The target is a Rap1a immunity protein domain-containing protein from Chromatiaceae.

Target sequence: MTFWPRNRDLESTRQSTSRHALAVATALSLTSGLALAVQDSDLRLDSTGDLYAVCSVPASAAEYPVTRQACRSFIEGVAQYHDLVSKGRMKRLYCTPKGSTVDNGVQVFNAWAAANASDTTLMGEEPAVGLIRALAAKYPCKG

Starting minibinder sequence: DLEEALEEAVEEAAEEVDDDDRDLLRKAFRAFKKLFAKGFENLSDEEDRPLAVKLFKNFLKQLLKLFKKHVKFFSK

The predicted pose of the binder on its target:
Amino acid sequence: MTFWPRNRDLESTRQSTSRHALAVATALSLTSGLALAVQDSDLRLDSTGDLYAVCSVPASAAEYPVTRQACRSFIEGVAQYHDLVSKGRMKRLYCTPKGSTVDNGVQVFNAWAAANASDTTLMGEEPAVGLIRALAAKYPCKG
Amino acid sequence: DLEEALEEAVEEAAEEVDDDDRDLLRKAFRAFKKLFAKGFENLSDEEDRPLAVKLFKNFLKQLLKLFKKHVKFFSK
Repeated sequence: MTFWPRNRDLESTRQSTSRHALAVATALSLTSGLALAVQDSDLRLDSTGDLYAVCSVPASAAEYPVTRQACRSFIEGVAQYHDLVSKGRMKRLYCTPKGSTVDNGVQVFNAWAAANASDTTLMGEEPAVGLIRALAAKYPCKG
Repeated sequence: DLEEALEEAVEEAAEEVDDDDRDLLRKAFRAFKKLFAKGFENLSDEEDRPLAVKLFKNFLKQLLKLFKKHVKFFSK
């Protein structure tokens, strides 16, 4: 039906997501714990916790090709936004070294989020704010 | 065509911003649009397009929120 890894009806525009093959997928819902690695609310990206859930999906999960790309695209998008607006109007919020990659940013964010996972205030902030806090902690600007 | 659908989202998001900042944010959103479309082209089954558009709209919403907080949040 429709999307990765879901069946035909993604009524759960929310949700995972499996490319279901009939009710067999339902019977195998004993394994739906695998499909629960990322919930539909996580993909709304309303919080830093949502971003962490999306960025920490294991490579073995069926939704990984999509969630990995969503994670990388979000981080790269924030970085490009930050570079653009910082060119003369707004101060830089973090200062990455030359050659930094998006995957470095994913690692930095995931490490920061894991260390702060129990702080409901930090994890409840907007996802771009949490990402910037993580990058600023790792890559402070001189000055 | 994915990129065209994403452009609609860029214009909707740009309308949420005061005139003074709209050109800057439109430029930033279009740069992100191109990056996003390129990153999702390998996942570009026709069936995945609505999900990609929804994700992109969610991302633009978060970038807009970041912009509105940028000076205040990190000016300390």

All structures and binding outcomes described here are computed predictions, and none has been measured.

## Trial 1

Q: Binder L24 in helix 2 rests on target L84 and V85, binder L43 in a loop meets target P65 and Q69, and binder F73 in helix 3 grazes target V129. What does L24Y+L43Y+F73R do?

A: It is expected to hurt badly, so the starting design remains the running best. The variant cannot be placed reliably on the target. Added bulk or charge may be responsible, but no single replacement can be blamed.

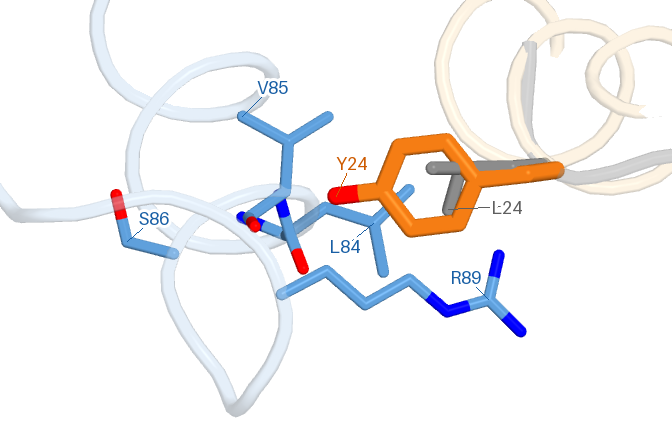
L24Y, overlaid on the earlier pose, near target L84, V85 and R89, with the old side chain gray, the new one orange and target residues blue. Throughout, dashed lines are the polar contacts of just the one model drawn; the discussion ignores those that don't recur across predictions.

## Trial 2

Q: L24Y+L43I+F74L changes the same helix 2 and loop leucines, along with binder F74, which lies against target L93 and I132 from helix 3. How does it fare?

A: This set is expected to hurt and is dropped. Its position on the target is uncertain. Both trials so far include Y24, which makes it a suspect without isolating its effect.

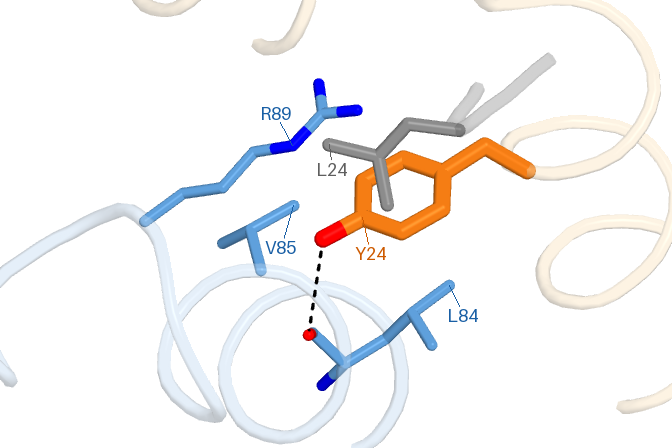
L24Y beside target L84, V85 and R89.

## Trial 3

Q: In binder helix 3, F59 sits among target L45, A70, S73 and F74, and binder L63 meets target V78 and Y81. What follows from L24I+F59D+L63V, which also alters the leucine facing target L84 and V85?

A: The replacements are expected to hurt, and none is kept. No dependable model of the complex emerges, so contacts cannot show which one matters.

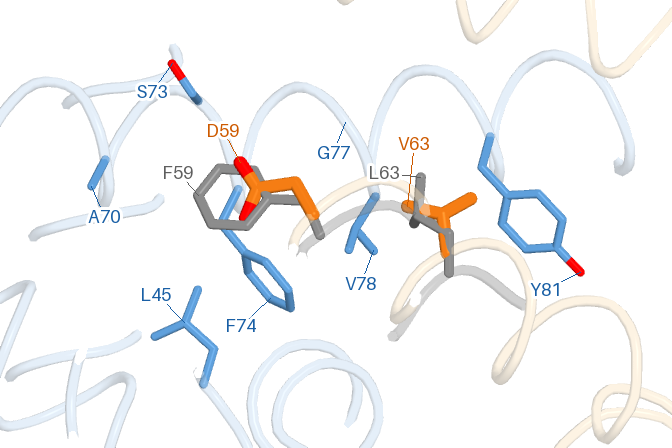
F59D+L63V near target L45, F74, V78 and Y81.

## Trial 4

Q: Binder L66 reaches from helix 3 to target Y81, A128 and I132. What is the effect of L66V?

A: Although conservative, it is expected to hurt greatly, and leucine stays. The variant has no trustworthy placement. Valine is shorter and less favorable in helices, so it probably fills this hydrophobic patch poorly.

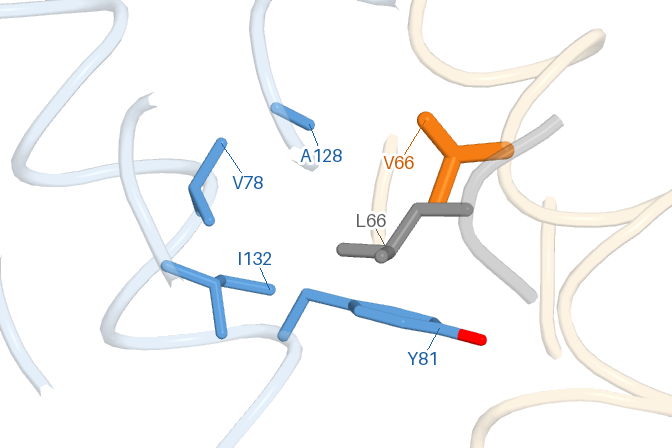
L66V among target V78, Y81, A128 and I132.

## Trial 5

Q: Binder K54, in helix 3, only brushes target D40. What happens with K54F?

A: It is expected to help greatly, and the variant becomes the running best. Binder F54 lies against target L43, while binder F32 gains a backbone hydrogen bond with target Q80. A ring covering a leucine probably offers more than a flexible lysine that scarcely reaches its partner, though the adjustment elsewhere may also contribute.

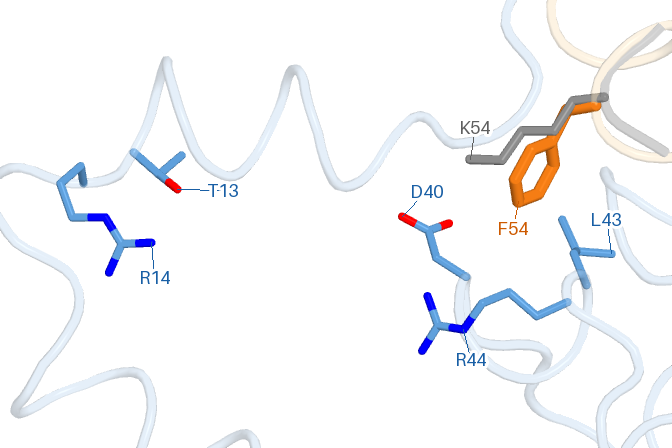
K54F near target D40, L43 and R44.

## Trial 6

Q: Binder L35 in helix 2 touches target S73 and E76, and binder F59 still meets target L45, A70, S73 and F74. How does L35I+F59L compare with the running best?

A: The pair is expected to hurt severely and is discarded. Binder I35 keeps its neighbors and adds target Q80, while binder L59 loses target S73. The backbone hydrogen bond between binder F32 and target Q80 also disappears. Altered side-chain shapes may reseat the helices, but the modest contact changes do not explain so large an effect.

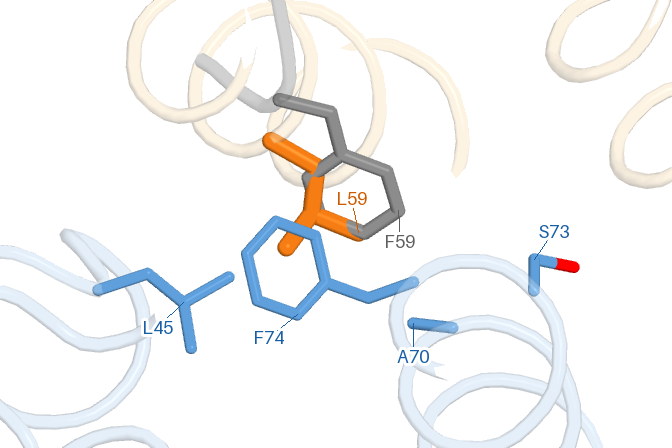
F59L among target L45, A70, S73 and F74.

## Trial 7

Q: Binder A31 in helix 2 grazes target Q80. Near the end of helix 3, binder V71 touches target M90 and binder F74 touches target L93. What does A31S+V71S+F74Y bring?

A: Together these are expected to help, and all three join F54 in the running best. Binder S31 sits against target Q80, binder S71 has no lasting contact, and binder Y74 retains target L93. Binder L25 also gains target Y81, and binder F32 and F36 gain target S73. Closer seating of helix 2 may explain the benefit, which belongs to the set as a whole.

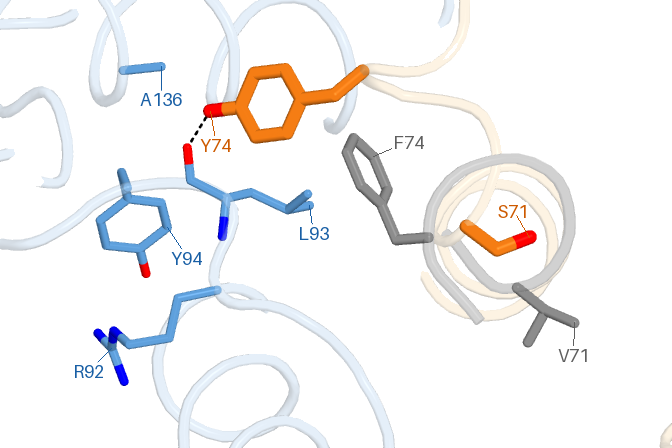
V71S+F74Y near target R92, L93, Y94 and A136, with the old binder overlaid on the new pose.

## Trial 8

Q: Binder H70 in helix 3 hydrogen-bonds to target Y81 and the backbone of target K91, and nestles against target Y81, M90 and L93. What comes of H70Y?

A: Tyrosine is expected to hurt greatly, so histidine is retained. Binder Y70 still touches target M90 and L93 but makes neither hydrogen bond. Histidine's compact ring can donate at one nitrogen and accept at the other, a geometry that the longer tyrosine probably cannot reproduce.

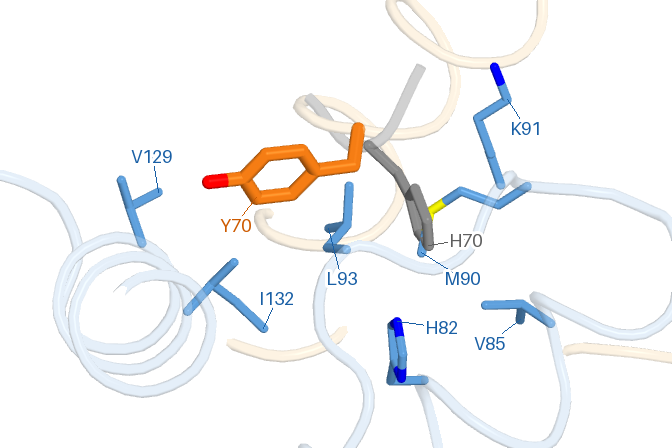
H70Y near target M90, K91 and L93.

## Trial 9

Q: At the end of helix 3, binder F73 now covers target L93, V129 and I132, and binder Y74 also meets target L93. How does F73N+Y74L turn out?

A: It is expected to hurt, leaving the running best unchanged. Binder N73 makes no persistent contact, and binder L74 shifts to target R89 and M90. Removing both rings may leave the hydrophobic surface around target L93 less well covered.

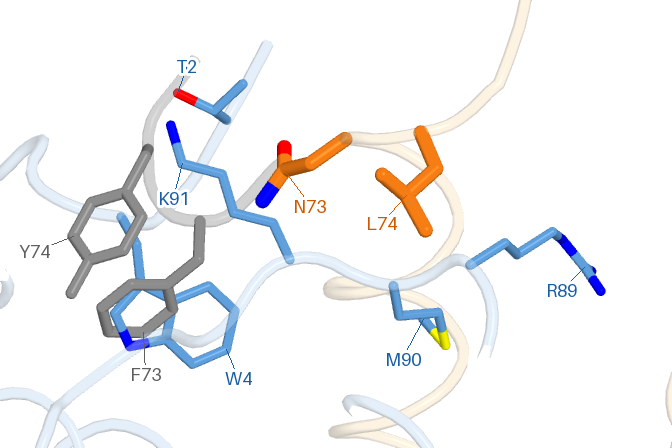
F73N+Y74L near target R89, M90 and K91, with the old binder overlaid on the new pose.

## Trial 10

Q: In helix 2, binder A28 lightly touches target Y81 and L84, and binder S31 rests on target Q80. What is predicted for A28F+S31D?

A: The combination is expected to hurt badly and is not kept. Binder F28 contacts target Q80, Y81 and L84, but binder D31 disengages. Binder D21 loses its salt bridge to target R89, and binder L24 and L25 lose target V85 and Y81, respectively. The large ring may wedge this end of the helix away, although the new charge could also matter.

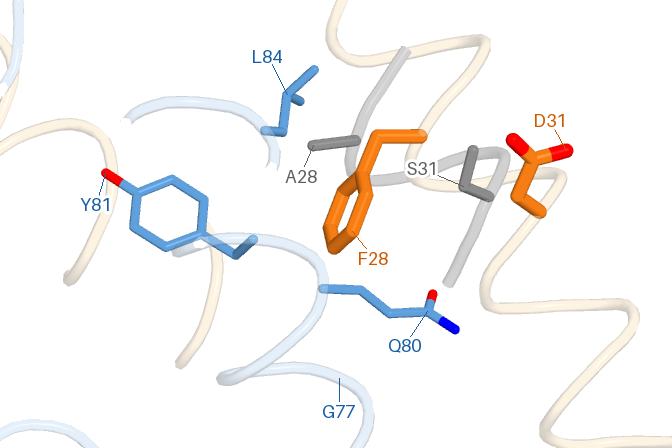
A28F+S31D beside target G77, Q80, Y81 and L84.

## Trial 11

Q: Binder D21 in helix 2 forms a salt bridge with target R89. What does D21E do?

A: Though the charge is unchanged, it is expected to hurt greatly, and aspartate stays. Binder E21 finds no stable partner, binder H70 loses its hydrogen bond to target Y81, and binder F73 leaves target L93. The extra methylene may spoil the salt bridge's geometry and let the binder shift.

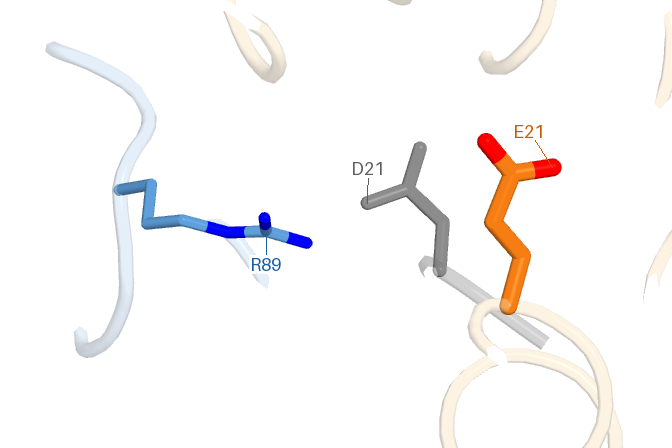
D21E with target R89.

## Trial 12

Q: Binder S31 in helix 2 meets target Q80, while binder F54 in helix 3 lies on target L43 and R44. What results from S31H+F54E?

A: These replacements are expected to hurt severely and are set aside. The bound arrangement is too uncertain to reveal new contacts. Histidine may crowd target Q80, or glutamate may be unwelcome near target L43 and the acidic D40.

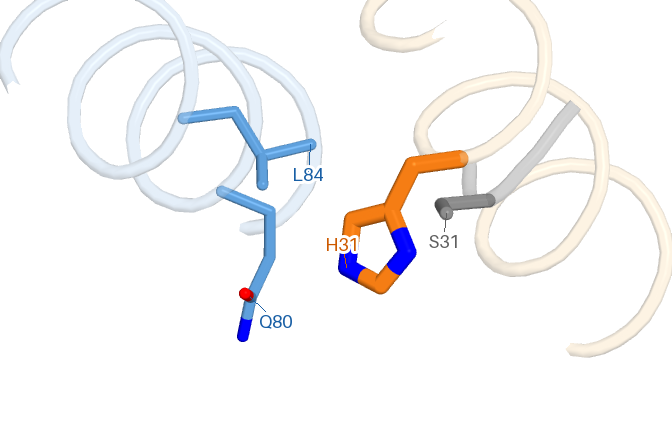
S31H beside target Q80 and L84.

## Trial 13

Q: Binder F36 in helix 2 leans on target S73. How does F36N fare?

A: Asparagine is expected to hurt greatly, so phenylalanine remains. No reliable placement is found. A small polar side chain probably cannot replace the ring's packing surface, which may support the binder's own fold as well as the interface.

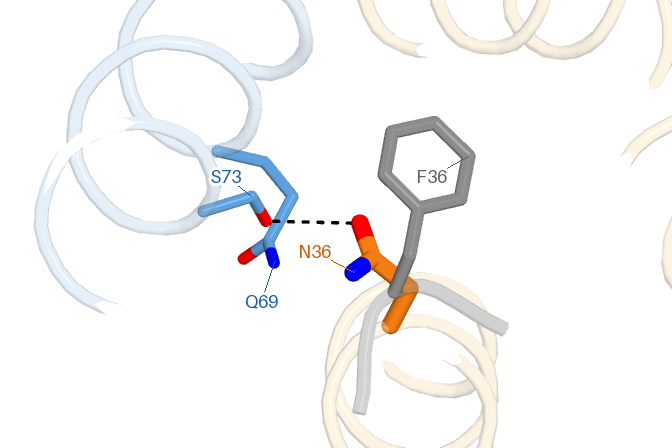
F36N near target Q69 and S73.

## Trial 14

Q: In helix 3, binder F59 contacts target L45, A70, S73 and F74, and binder F73 contacts target L93, V129 and I132. What is the effect of F59D+F73Y?

A: It is expected to make little difference, and the running best stands. Binder D59 keeps only target F74, and binder Y73 has no consistent contact. Binder L63 gains target G77 and binder K69 gains target V129, which might compensate, but the contacts do not really explain this tolerance. The result cautions against blaming F59D alone for trial 3.

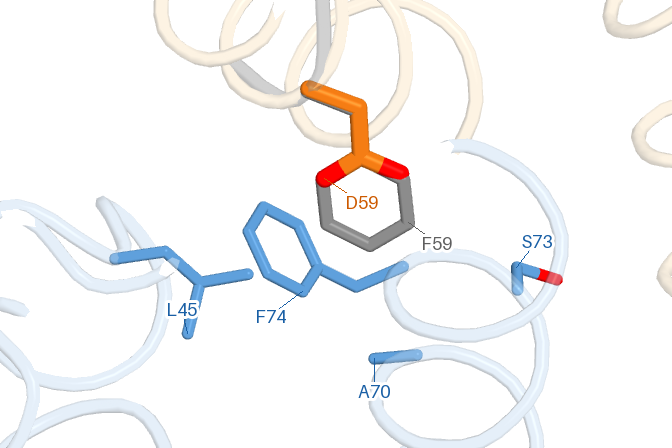
F59D among target L45, A70, S73 and F74.

## Trial 15

Q: Binder F32 in helix 2 lies over target S73 and G77, and binder F54 in helix 3 touches target L43 and R44. What happens with F32T+F54P?

A: The pair is expected to help and enters the running best. Binder T32 keeps target G77, while binder P54 has no regular partner. The hydrogen bond from binder N58 moves from the backbone of target L43 to that of L45, and binder L35 and D48 gain target S73 and V66, respectively. A smaller residue against the glycine, or a proline reshaping helix 3, may let the binder settle differently. Their effects cannot be separated.

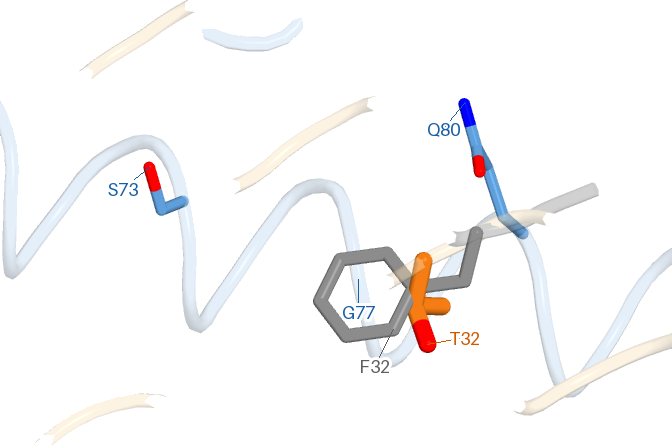
F32T near target S73, G77 and Q80.

## Trial 16

Q: Binder F36 in helix 2 still meets target S73, and binder P54 in helix 3 makes no lasting contact. What does F36S+P54Q do?

A: It is expected to hurt badly, so neither replacement is carried forward. The complex cannot be modelled with confidence. The resemblance to F36N suggests that losing the ring is costly, though removing the proline may contribute.

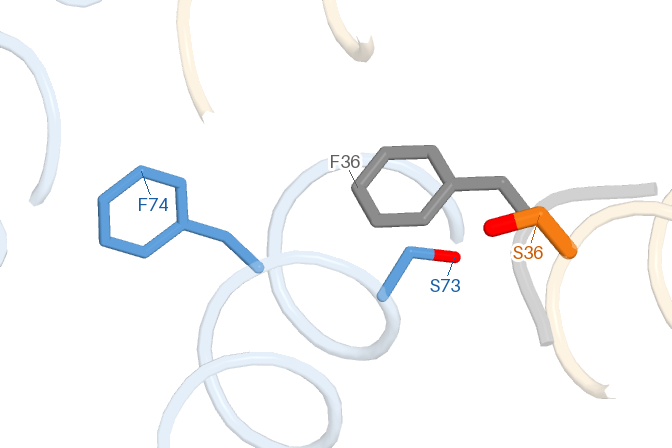
F36S near target S73 and F74, with the variant overlaid on the earlier pose.

## Trial 17

Q: Along helix 3, binder E47 has no stable target partner, binder K69 forms a salt bridge with target E126, and binder Y74 touches target K91 and L93. How does E47M+K69N+Y74Q compare?

A: This set is expected to hurt greatly and is dropped. Binder M47 just grazes target P5, binder N69 loses the salt bridge, and binder Q74 keeps only target K91. Binder K65 and Q62 take up target E126, but binder H70 loses its hydrogen bond to target Y81. That loss and the reduced cover of target L93 may outweigh the new polar contacts.

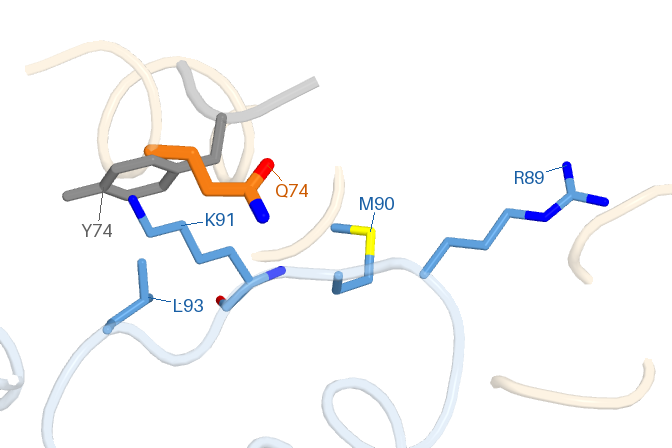
Y74Q near target R89, M90, K91 and L93.

## Trial 18

Q: Binder S31 in helix 2 now hydrogen-bonds to target Q80, binder D45 in the loop has no persistent contact, and binder N58 in helix 3 hydrogen-bonds to the backbone of target L45. What follows from S31N+D45N+N58I?

A: The replacements are expected to leave binding about the same and are not adopted. Binder N31 only skims target Q80 and L84, binder N45 stays unengaged, and binder I58 rests against target R44 and L45. Binder K69 loses its salt bridge, while binder Q62 gains hydrogen bonds to target E126 and the A128 backbone. Gains and losses plausibly cancel.

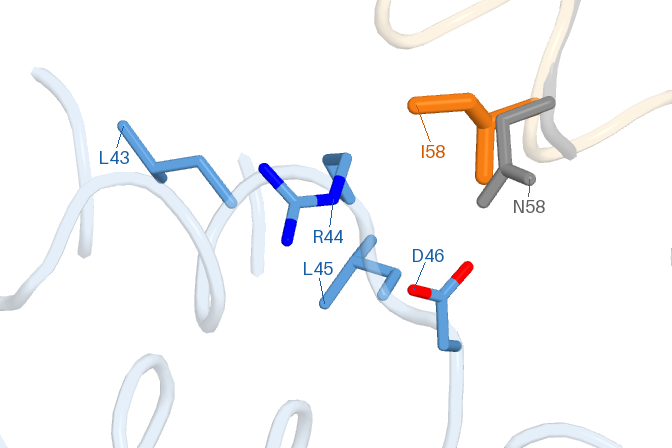
N58I beside target L43, R44, L45 and D46.

## The overall best and its lessons

The overall best comes from trial 15 and differs from the start by A31S+F32T+K54P+V71S+F74Y. Together these replacements are expected to help greatly, and the interface is modelled with confidence.

Final sequence: DLEEALEEAVEEAAEEVDDDDRDLLRKAFRSTKKLFAKGFENLSDEEDRPLAVPLFKNFLKQLLKLFKKHSKFYSK

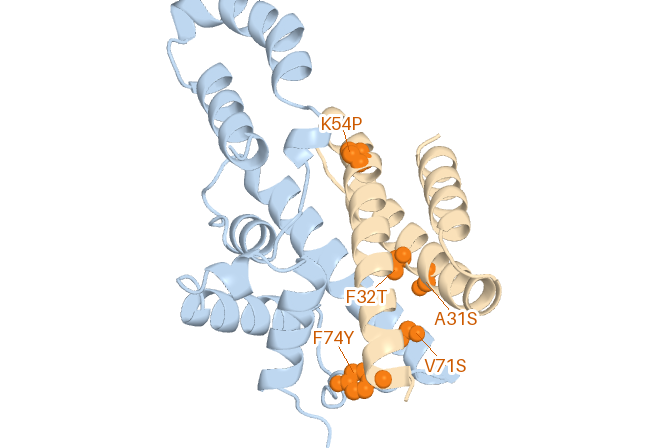
The whole final complex, with the target pale blue, the binder pale orange and side chains that differ from the start as orange spheres.

The predictions favor two helices laying mostly hydrophobic side chains along the target helix that runs from P65 through V85. Binder L25, A28, L63, L66 and F67 gather around target Y81, while binder L35, F36, F40 and L43 cover the stretch from target P65 to Q80. Single replacements give the clearest preferences in the binder: leucine over valine at 66, phenylalanine over asparagine at 36, aspartate over glutamate at 21 to pair with target R89, and histidine over tyrosine at 70 to bond with target Y81 and the K91 backbone. Every variant seen to lose that bond to target Y81 is predicted to be much worse.

Combined replacements suggest, less firmly, small residues at binder positions 28, 31 and 32, facing target G77, Q80 and Y81, and an aromatic ring at binder position 74 against target L93. Binder position 54 does well with phenylalanine, or with proline alongside T32, so direct contact there appears optional. Binder F59 and F73 can be exchanged together with little predicted change, showing that a well-packed residue is not always essential.

The predictions weigh against small polar residues at binder position 36, shortening binder L66, adding bulk at 28 together with charge at 31, and disturbing the polar contacts of binder D21 and H70, even with a similar side chain.